The target is the RCK C-terminal domain of Ktr system potassium uptake protein A from Bacillus subtilis.

Target sequence: ENVLNYIDLSDEYSIVELLATRKLDSKSIIDLNVRAKYGCTILAIKHHGDICLSPAPEDIIREQDCLVIMGHKKDIKRFENEGM

Starting minibinder, 93 residues: SKEARKKFYEKMLLIVEVFLAAVKKYKKKGSLNQIKQLKENAKDYVKVIKDYDPDFDMELKEVDDKDEEDEFDKIEKYASELIDFLNEKIKNQ

Computed backbone of the complex, before any changes:
Amino acid sequence: ENVLNYIDLSDEYSIVELLATRKLDSKSIIDLNVRAKYGCTILAIKHHGDICLSPAPEDIIREQDCLVIMGHKKDIKRFENEGM
Amino acid sequence: SKEARKKFYEKMLLIVEVFLAAVKKYKKKGSLNQIKQLKENAKDYVKVIKDYDPDFDMELKEVDDKDEEDEFDKIEKYASELIDFLNEKIKNQ
Repeated sequence: ENVLNYIDLSDEYSIVELLATRKLDSKSIIDLNVRAKYGCTILAIKHHGDICLSPAPEDIIREQDCLVIMGHKKDIKRFENEGM
Repeated sequence: SKEARKKFYEKMLLIVEVFLAAVKKYKKKGSLNQIKQLKENAKDYVKVIKDYDPDFDMELKEVDDKDEEDEFDKIEKYASELIDFLNEKIKNQ
């Protein structure tokens, strides 16, 4: 539903581009804590066409940002269902 | 297949190259939180590579917050070594 793009890395891992929901708005990367809660890694944030690669822990996510996330396919699915 | 394996390593190479650029950028004005996140991100990349290539075994040394510049140097060196490994895998496919 919020998946904008999907790239396979291997049979088990992929990279997805997700449209950030209101639930994620105004949260820093460290507060969102996607790695600890879901096992996923944020690779980039796209904000109004500007791409922030390897974002800093204090960088803020806004609703409608594009999140580029890497992880195990099961973990990504869980993040989509529970964290978004 | 050989083509699929080469593409896997090429994608990981891009990820680690972007990561190395970030490490160099943060080295000039980084913080302890940034060191911790960089170390955790590196572990994430390693896990993906290790799960794909079980013979892979590269360790990143433990975080030491006494000298933040030395920790960035360790991360930078590790990323460079990952890049060397990935390039060799791509070449040998």

Every structure and every effect on binding described here comes from computation, with nothing measured at the bench.

The first mutant takes the starting design as its reference and changes F to Y at position 8, M to I at 12, I to Y at 15 and N to S at 41. Binder F8 lies against target L9 and S10, M12 against target L9, and binder I15 against target I15 and L43, while N41 hydrogen-bonds to target R35. Predicted affinity is far lower, and the binder can no longer be placed reliably. Reshaping three hydrophobic contacts at once may spoil the fit, but no single replacement can be blamed.

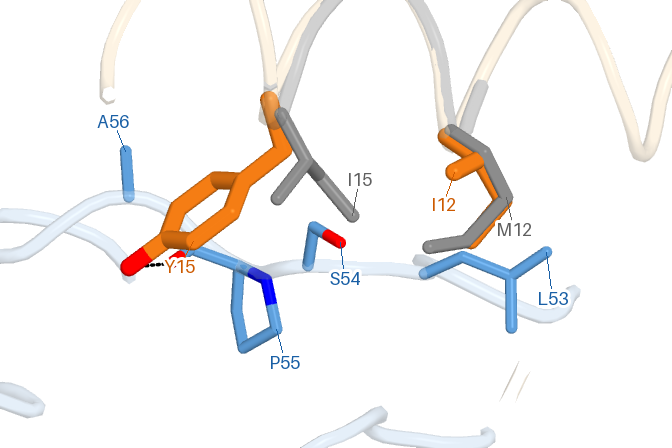
I to Y at 15 and M to I at 12, with the old binder overlaid on the new pose, old side chains gray, new ones orange and target L53 to A56 blue. These views use one predicted model apiece and draw its polar contacts as dashes; the description keeps to bonds found in a majority of the models.

Again from the start, the next mutant has Y to K at position 26, N to D at 41 and Y to I at 45. Y26 hydrogen-bonds to the target backbone at S54 and A56, N41 bonds to target R35, and Y45 covers target L43 and M70. The modelled interaction gets slightly stronger, making this the reference. K26 bonds to the backbone of target L53 and S54, D41 forms a salt bridge with target R35, and I45 only grazes target M70. The new charge pair may outweigh the lost packing.

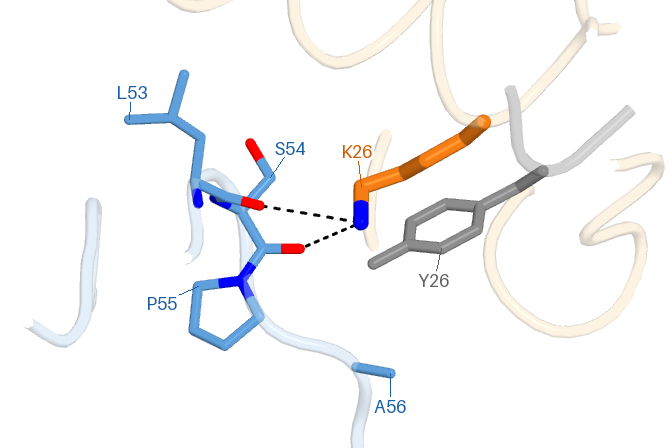
Y to K at 26, beside target L53, S54, P55 and A56.

Next come K to H at position 11, K to T at 26 and E to Y at 40. The lysines hydrogen-bond to the target backbone, K11 at D8 and K26 at L53 and S54, and E40 rests on target R35. Predicted affinity is lower. H11 touches target I7 and L9 and Y40 stays on the arginine, but T26 loses steady contact. Histidine and threonine are probably too short to keep the lysines' backbone bonds.

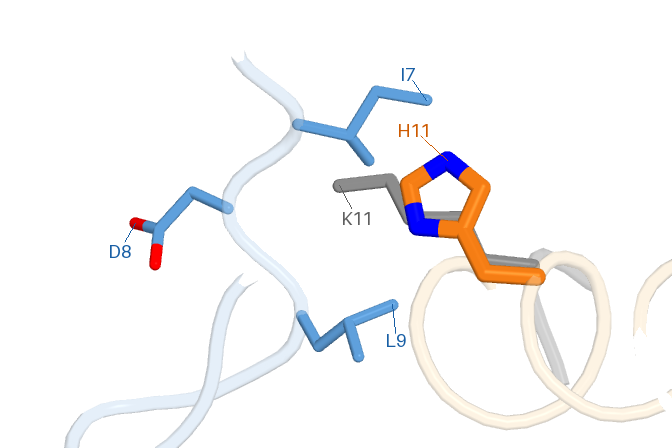
K to H at 11, with target I7, D8 and L9.

In the reference, N33 hydrogen-bonds to target E58, Q34 meets target S54 and A56, and D41 pairs with target R35. Changing N to K at position 33, Q to S at 34 and D to Y at 41 makes the modelled interaction far weaker. No dependable binding mode remains to inspect, though swapping a salt-bridging carboxylate for a bulky ring is a plausible cause.

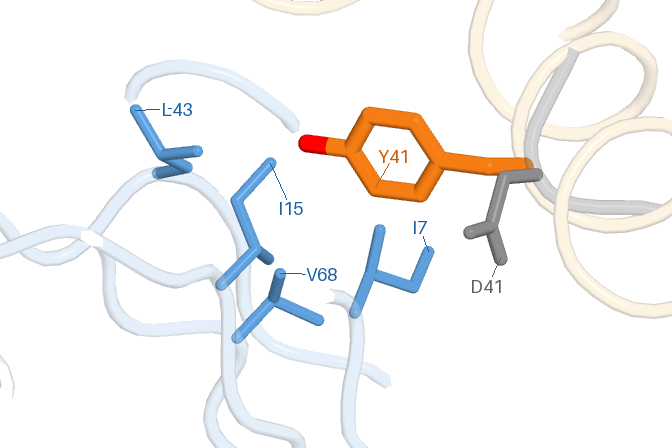
D to Y at 41, with the old binder superposed on the new pose and target I7, I15, L43 and V68 drawn.

Another mutant combines K to Y at position 26, I to F at 45, L to V at 60 and E to D at 68. K26 holds the target backbone, I45 skims target M70, and the two loop residues have no lasting target contact. Predicted affinity is about the same, so the reference stands. F45 recovers packing against target L43 and M70, and Y26 bonds to the backbone of target S54, but binder N33 and Q34 lose their hydrogen bonds. Gains and losses may cancel.

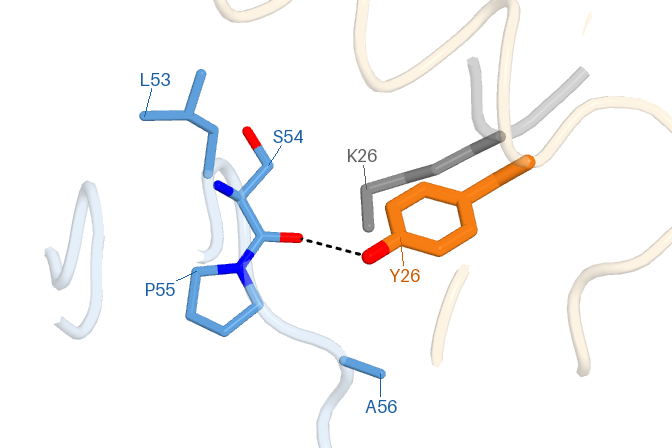
K to Y at 26, alongside target L53 to A56.

K to R at position 11 is then joined by Q to E at 37 and L to D at 60. K11 contacts target D8 and L9, Q37 bonds to the backbone of target P55 and lies against A56 and P57, and L60 is off the interface. The modelled interaction hardly changes. R11 keeps the backbone bond and adds target I7, while E37 trades the glutamine's contacts for a salt bridge with target R35. Hydrogen bonds lost at binder 26, 33 and 34 may offset that bridge.

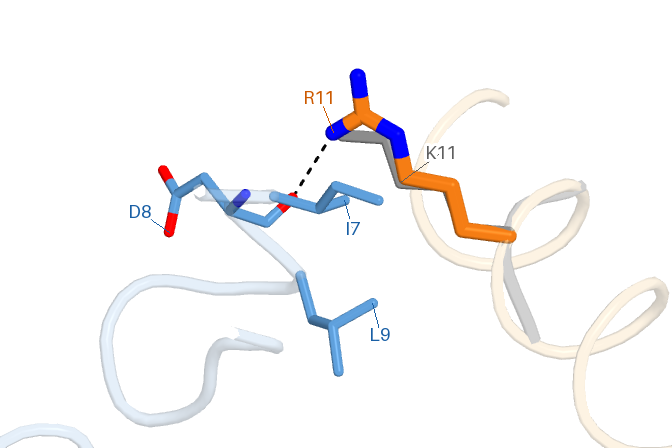
K to R at 11, near target I7, D8 and L9.

Two replacements in the second helix follow, Q to N at position 34 and D to N at 41, where the old residues engage target S54 and A56, and target R35, respectively. Predicted affinity stays roughly level. N34 only brushes target A56, and N41 hydrogen-bonds to target R35. A neutral partner for the arginine seems adequate here, which cautions against crediting the earlier gain to the D41 charge alone.

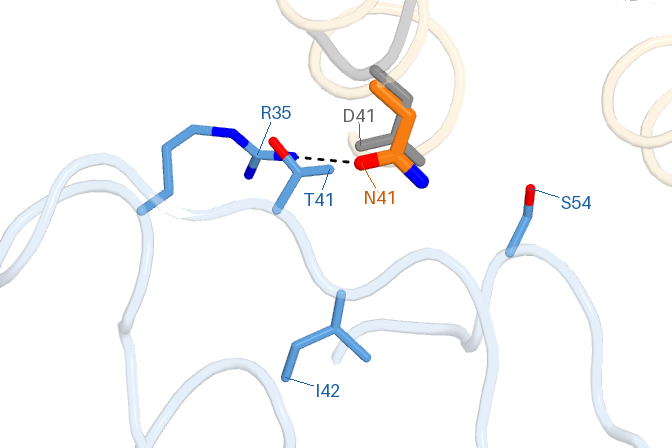
D to N at 41, among target R35, T41, I42 and S54.

The next mutant changes I to V at position 15 and Q to S at 37. Binder I15 sits against target L9 and I15, and Q37 runs along target P55 to P57. Predicted affinity is slightly higher, and both replacements enter the reference. V15 makes only glancing contact with target I15, S37 rests on target P57, and binder K26 and Q34 each give up a backbone bond. These reduced contacts do not explain the gain.

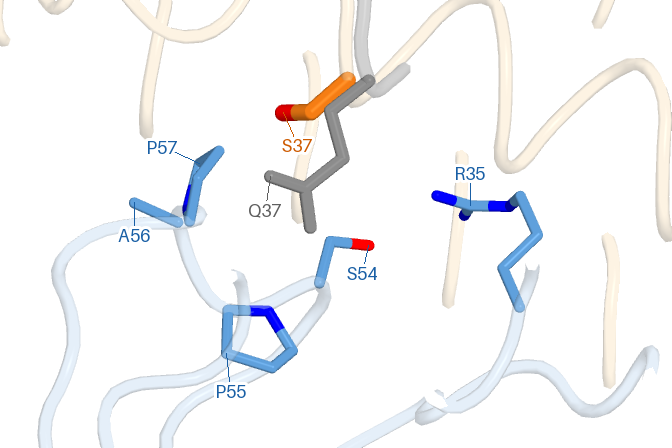
Q to S at 37, with target R35 and S54 to P57.

On this background, V to L at position 18 accompanies Q to N at 34 and D to N at 41. The old residues meet target L53, A56 and R35, respectively. The modelled interaction gets slightly weaker. L18 still lies on target L53, but N34 scarcely reaches the target and N41 turns a salt bridge into a hydrogen bond. Those looser contacts could account for the dip, although the same pair was tolerated before.

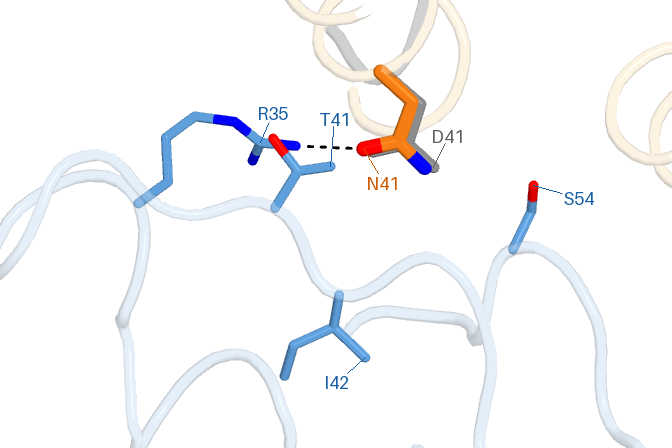
D to N at 41, shown with target R35, T41, I42 and S54.

K to R at position 11, L to Y at 32 and Q to E at 34 are tried together. K11 engages target D8 and L9, L32 has no persistent target partner, and Q34 leans on target A56. Predicted affinity is essentially unchanged. R11 adds target I7, Y32 stays off the interface, and E34 packs as the glutamine did, so the target probably sees much the same surface.

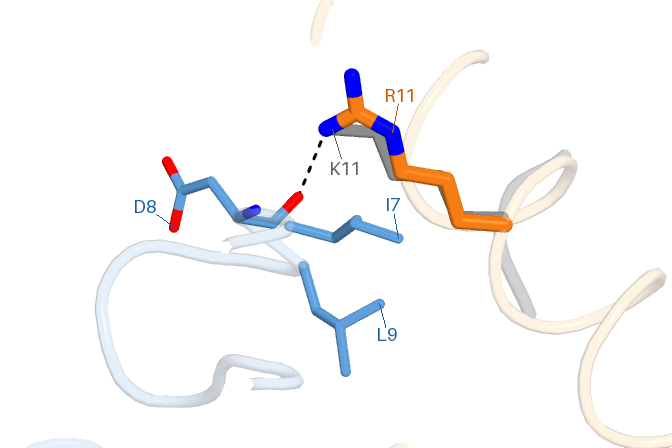
K to R at 11, against target I7, D8 and L9.

A simpler mutant has only K to R at position 11, by target D8 and L9, and Q to E at 34, by target A56. The modelled interaction holds about steady. Both new residues keep those contacts, though E34 comes near the like charge of target E58 and binder N33 loses its bond to that glutamate. Preserving side-chain reach seems to make this pair tolerable.

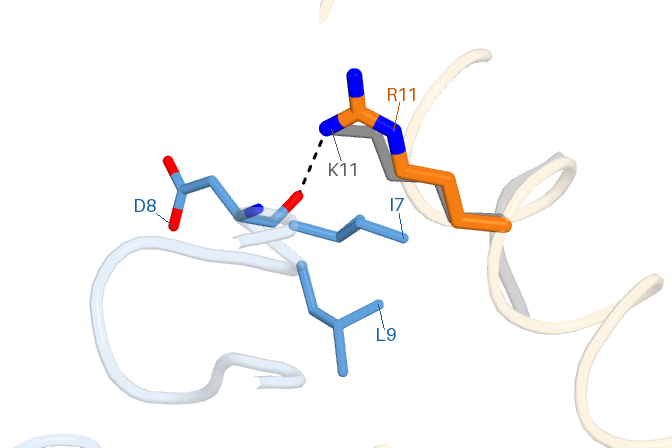
Target I7, D8 and L9 around the K to R replacement at 11.

The second helix now receives S to Y at position 37, D to E at 44, I to W at 45 and D to W at 51. S37 touches target P57, D44 bridges to target R35 and hydrogen-bonds to target T41, I45 grazes target M70, and D51 bonds to target Y13. Predicted affinity is much lower, with no trustworthy placement of the binder. Every replacement is larger, so crowding is likely, and the longer acid may not reproduce the geometry of D44.

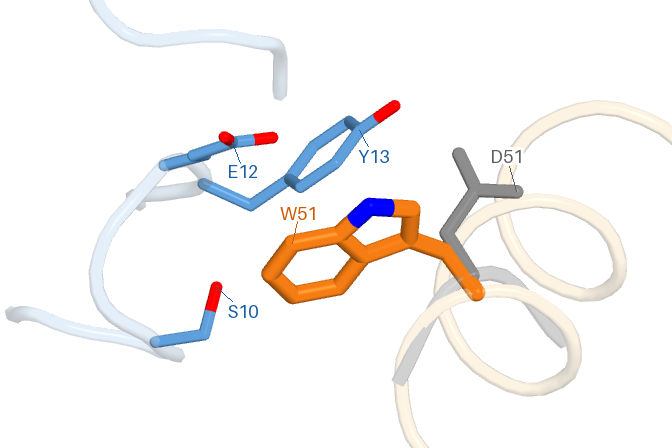
D to W at 51, with target S10, E12 and Y13.

Another set is K to Y at position 11, K to L at 26, S to L at 37 and L to Y at 38. The lysines bond to the target backbone at D8 and S54, S37 meets target P57, and L38 lightly touches target S54. The modelled interaction becomes far weaker and the docking uncertain. Leucine at 26 cannot make the lysine's hydrogen bond, and bulk at 37 and 38 may hold the helix away, but these effects cannot be separated.

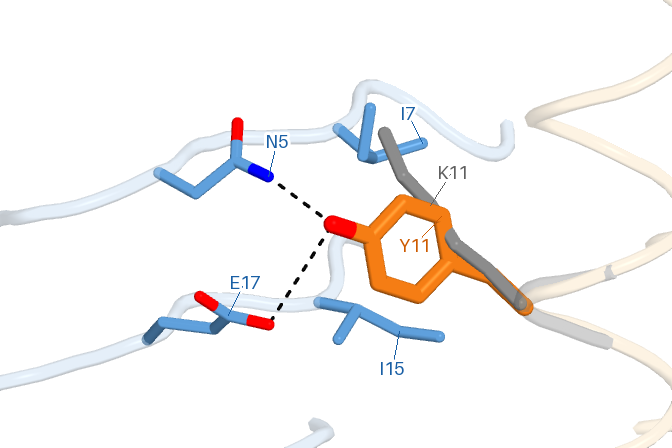
K to Y at 11, with the old binder overlaid on the new pose and target N5, I7, I15 and E17 drawn.

K to R at position 11 and Q to E at 34 return with D to E at 70 and F to Y at 85. K11 meets target D8 and L9, Q34 meets target A56, and the other two lie in the third helix, off the interface. There is little change in predicted affinity. R11 gains target I7, E34 eases away from target A56, and N33 loses its bond to target E58, small shifts that may balance.

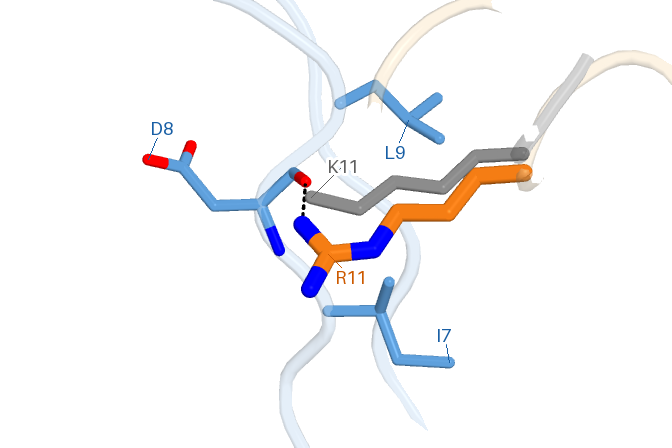
K to R at 11, next to target I7, D8 and L9.

K to M at position 25, which has no regular target contact, is paired with Q to E at 34, which rests on target A56. The modelled interaction is about as strong as before. M25 finds no partner, E34 keeps its packing, and binder K26 regains its backbone bond to target L53, apparently to little net effect.

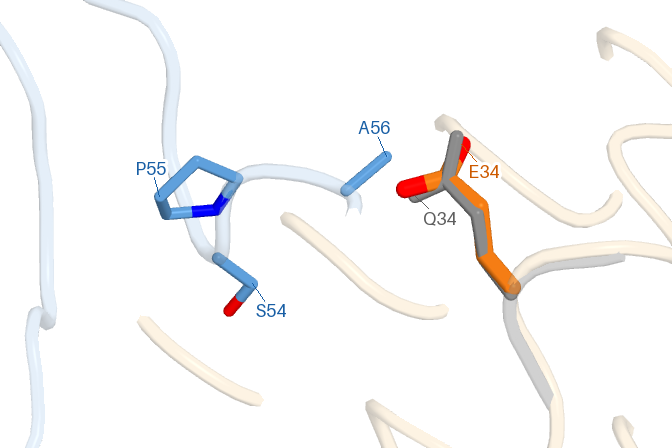
Q to E at 34, beside target S54, P55 and A56.

The following mutant carries K to R at position 11, V to L at 18, Q to E at 34 and K to M at 61. K11 contacts target D8 and L9, V18 target L53 and Q34 target A56, while K61 sits in a loop without a steady partner. Predicted affinity is higher, and this becomes the reference. R11 adds target I7, L18 and E34 keep the same partners, and M61 stays off the interface. Since the replacements at 11 and 34 were neutral as a pair, L18, M61 or the combination probably matters. Leucine may fit target L53 more snugly, though it also appeared in a mutant with slightly lower predicted affinity.

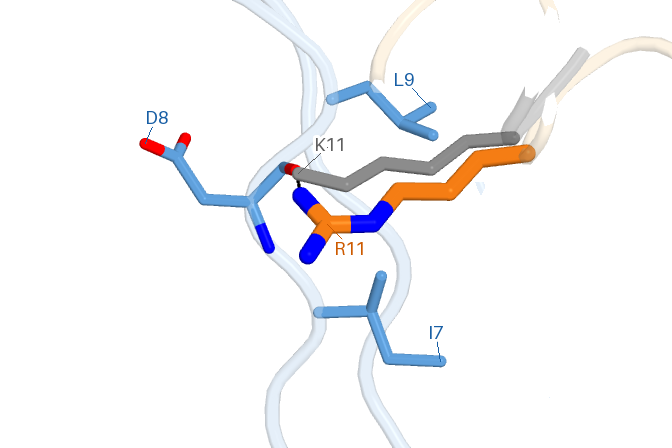
K to R at 11, drawn with target I7, D8 and L9.

From there come V to L at position 15, L to V at 18, A to S at 22 and F to K at 85. V15 skims target I15 and L43, L18 and A22 both lie against target L53, and F85 is outside the interface. The modelled interaction gets weaker. L15 packs against target L43, V18 keeps target L53, and S22 hydrogen-bonds to target S54, while binder D51 loses its bond to target Y13. Thinner nonpolar cover for target L53 may be responsible, or lysine at 85 may unsettle the binder's own fold.

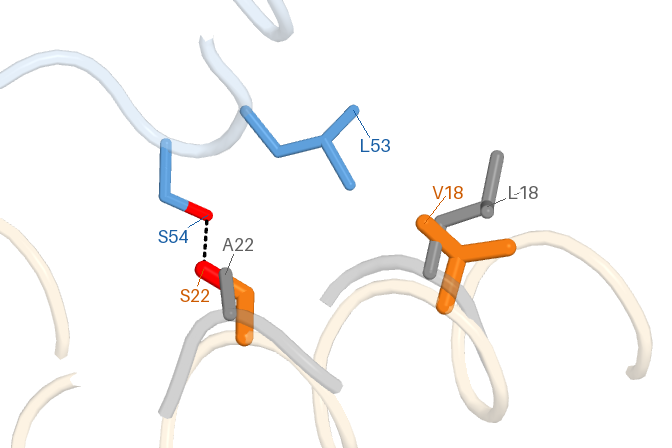
A to S at 22 and L to V at 18, with target L53 and S54.

E to H at position 34, which rests on target A56, is combined with M to K at 61 in the loop off the interface. Predicted affinity is lower, so neither is kept. H34 retains its packing and hydrogen-bonds to target E58, but binder N33 loses its own bond to that residue and E40 loses its salt bridge with target R35. Either this rearrangement or an indirect effect of removing M61 could be the cause.

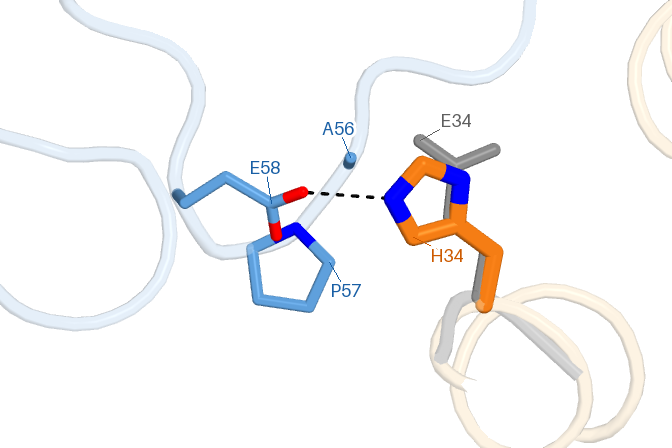
E to H at 34, near target A56, P57 and E58.

The best design is therefore the reference carrying R11, V15, L18, K26, E34, S37, D41, I45 and M61, with a predicted affinity far higher than the start and a confidently modelled interface.

Final sequence: SKEARKKFYERMLLVVELFLAAVKKKKKKGSLNEIKSLKEDAKDIVKVIKDYDPDFDMELMEVDDKDEEDEFDKIEKYASELIDFLNEKIKNQ

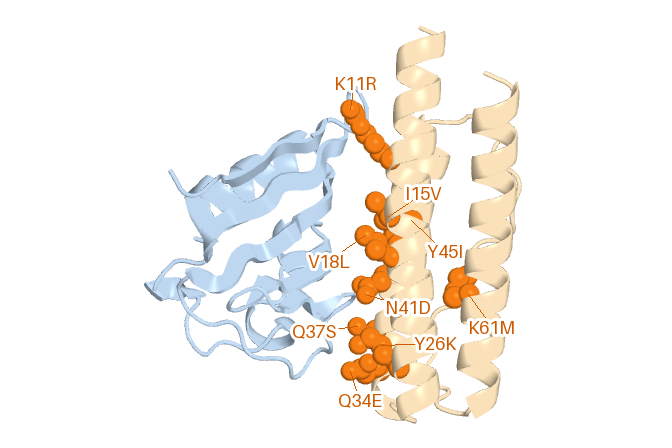
The whole final complex, with the target pale blue, the binder pale orange and side chains that differ from the start as orange spheres.

The predictions favor a binder that lays two helices across this target. On the first, hydrophobic F8 and M12 cover target L9, and nonpolar L18 and A22 cover target L53. Long hydrogen-bond donors reach the target backbone: arginine or lysine at 11 for D8, and lysine or tyrosine at 26 for S54. On the second helix, acidic E40, D41 and D44 surround target R35, with D44 also bonding to target T41. N33 bonds to target E58, glutamate or glutamine at 34 lies on target A56, and a small serine at 37 suffices for target P57. Further along, V48 packs against target Y13 and M70, D51 bonds to target Y13, and Y52 meets target S10. Methionine at 61 may help, although no contact explains why.

The predictions disfavor combinations that remove the backbone bonds from binder positions 11 and 26, reduce the nonpolar cover of target L53, or put large aromatic rings at binder positions such as 15, 37, 41 and 51. Each of these warnings comes from several replacements made together, so it applies more firmly to the pattern than to any one residue.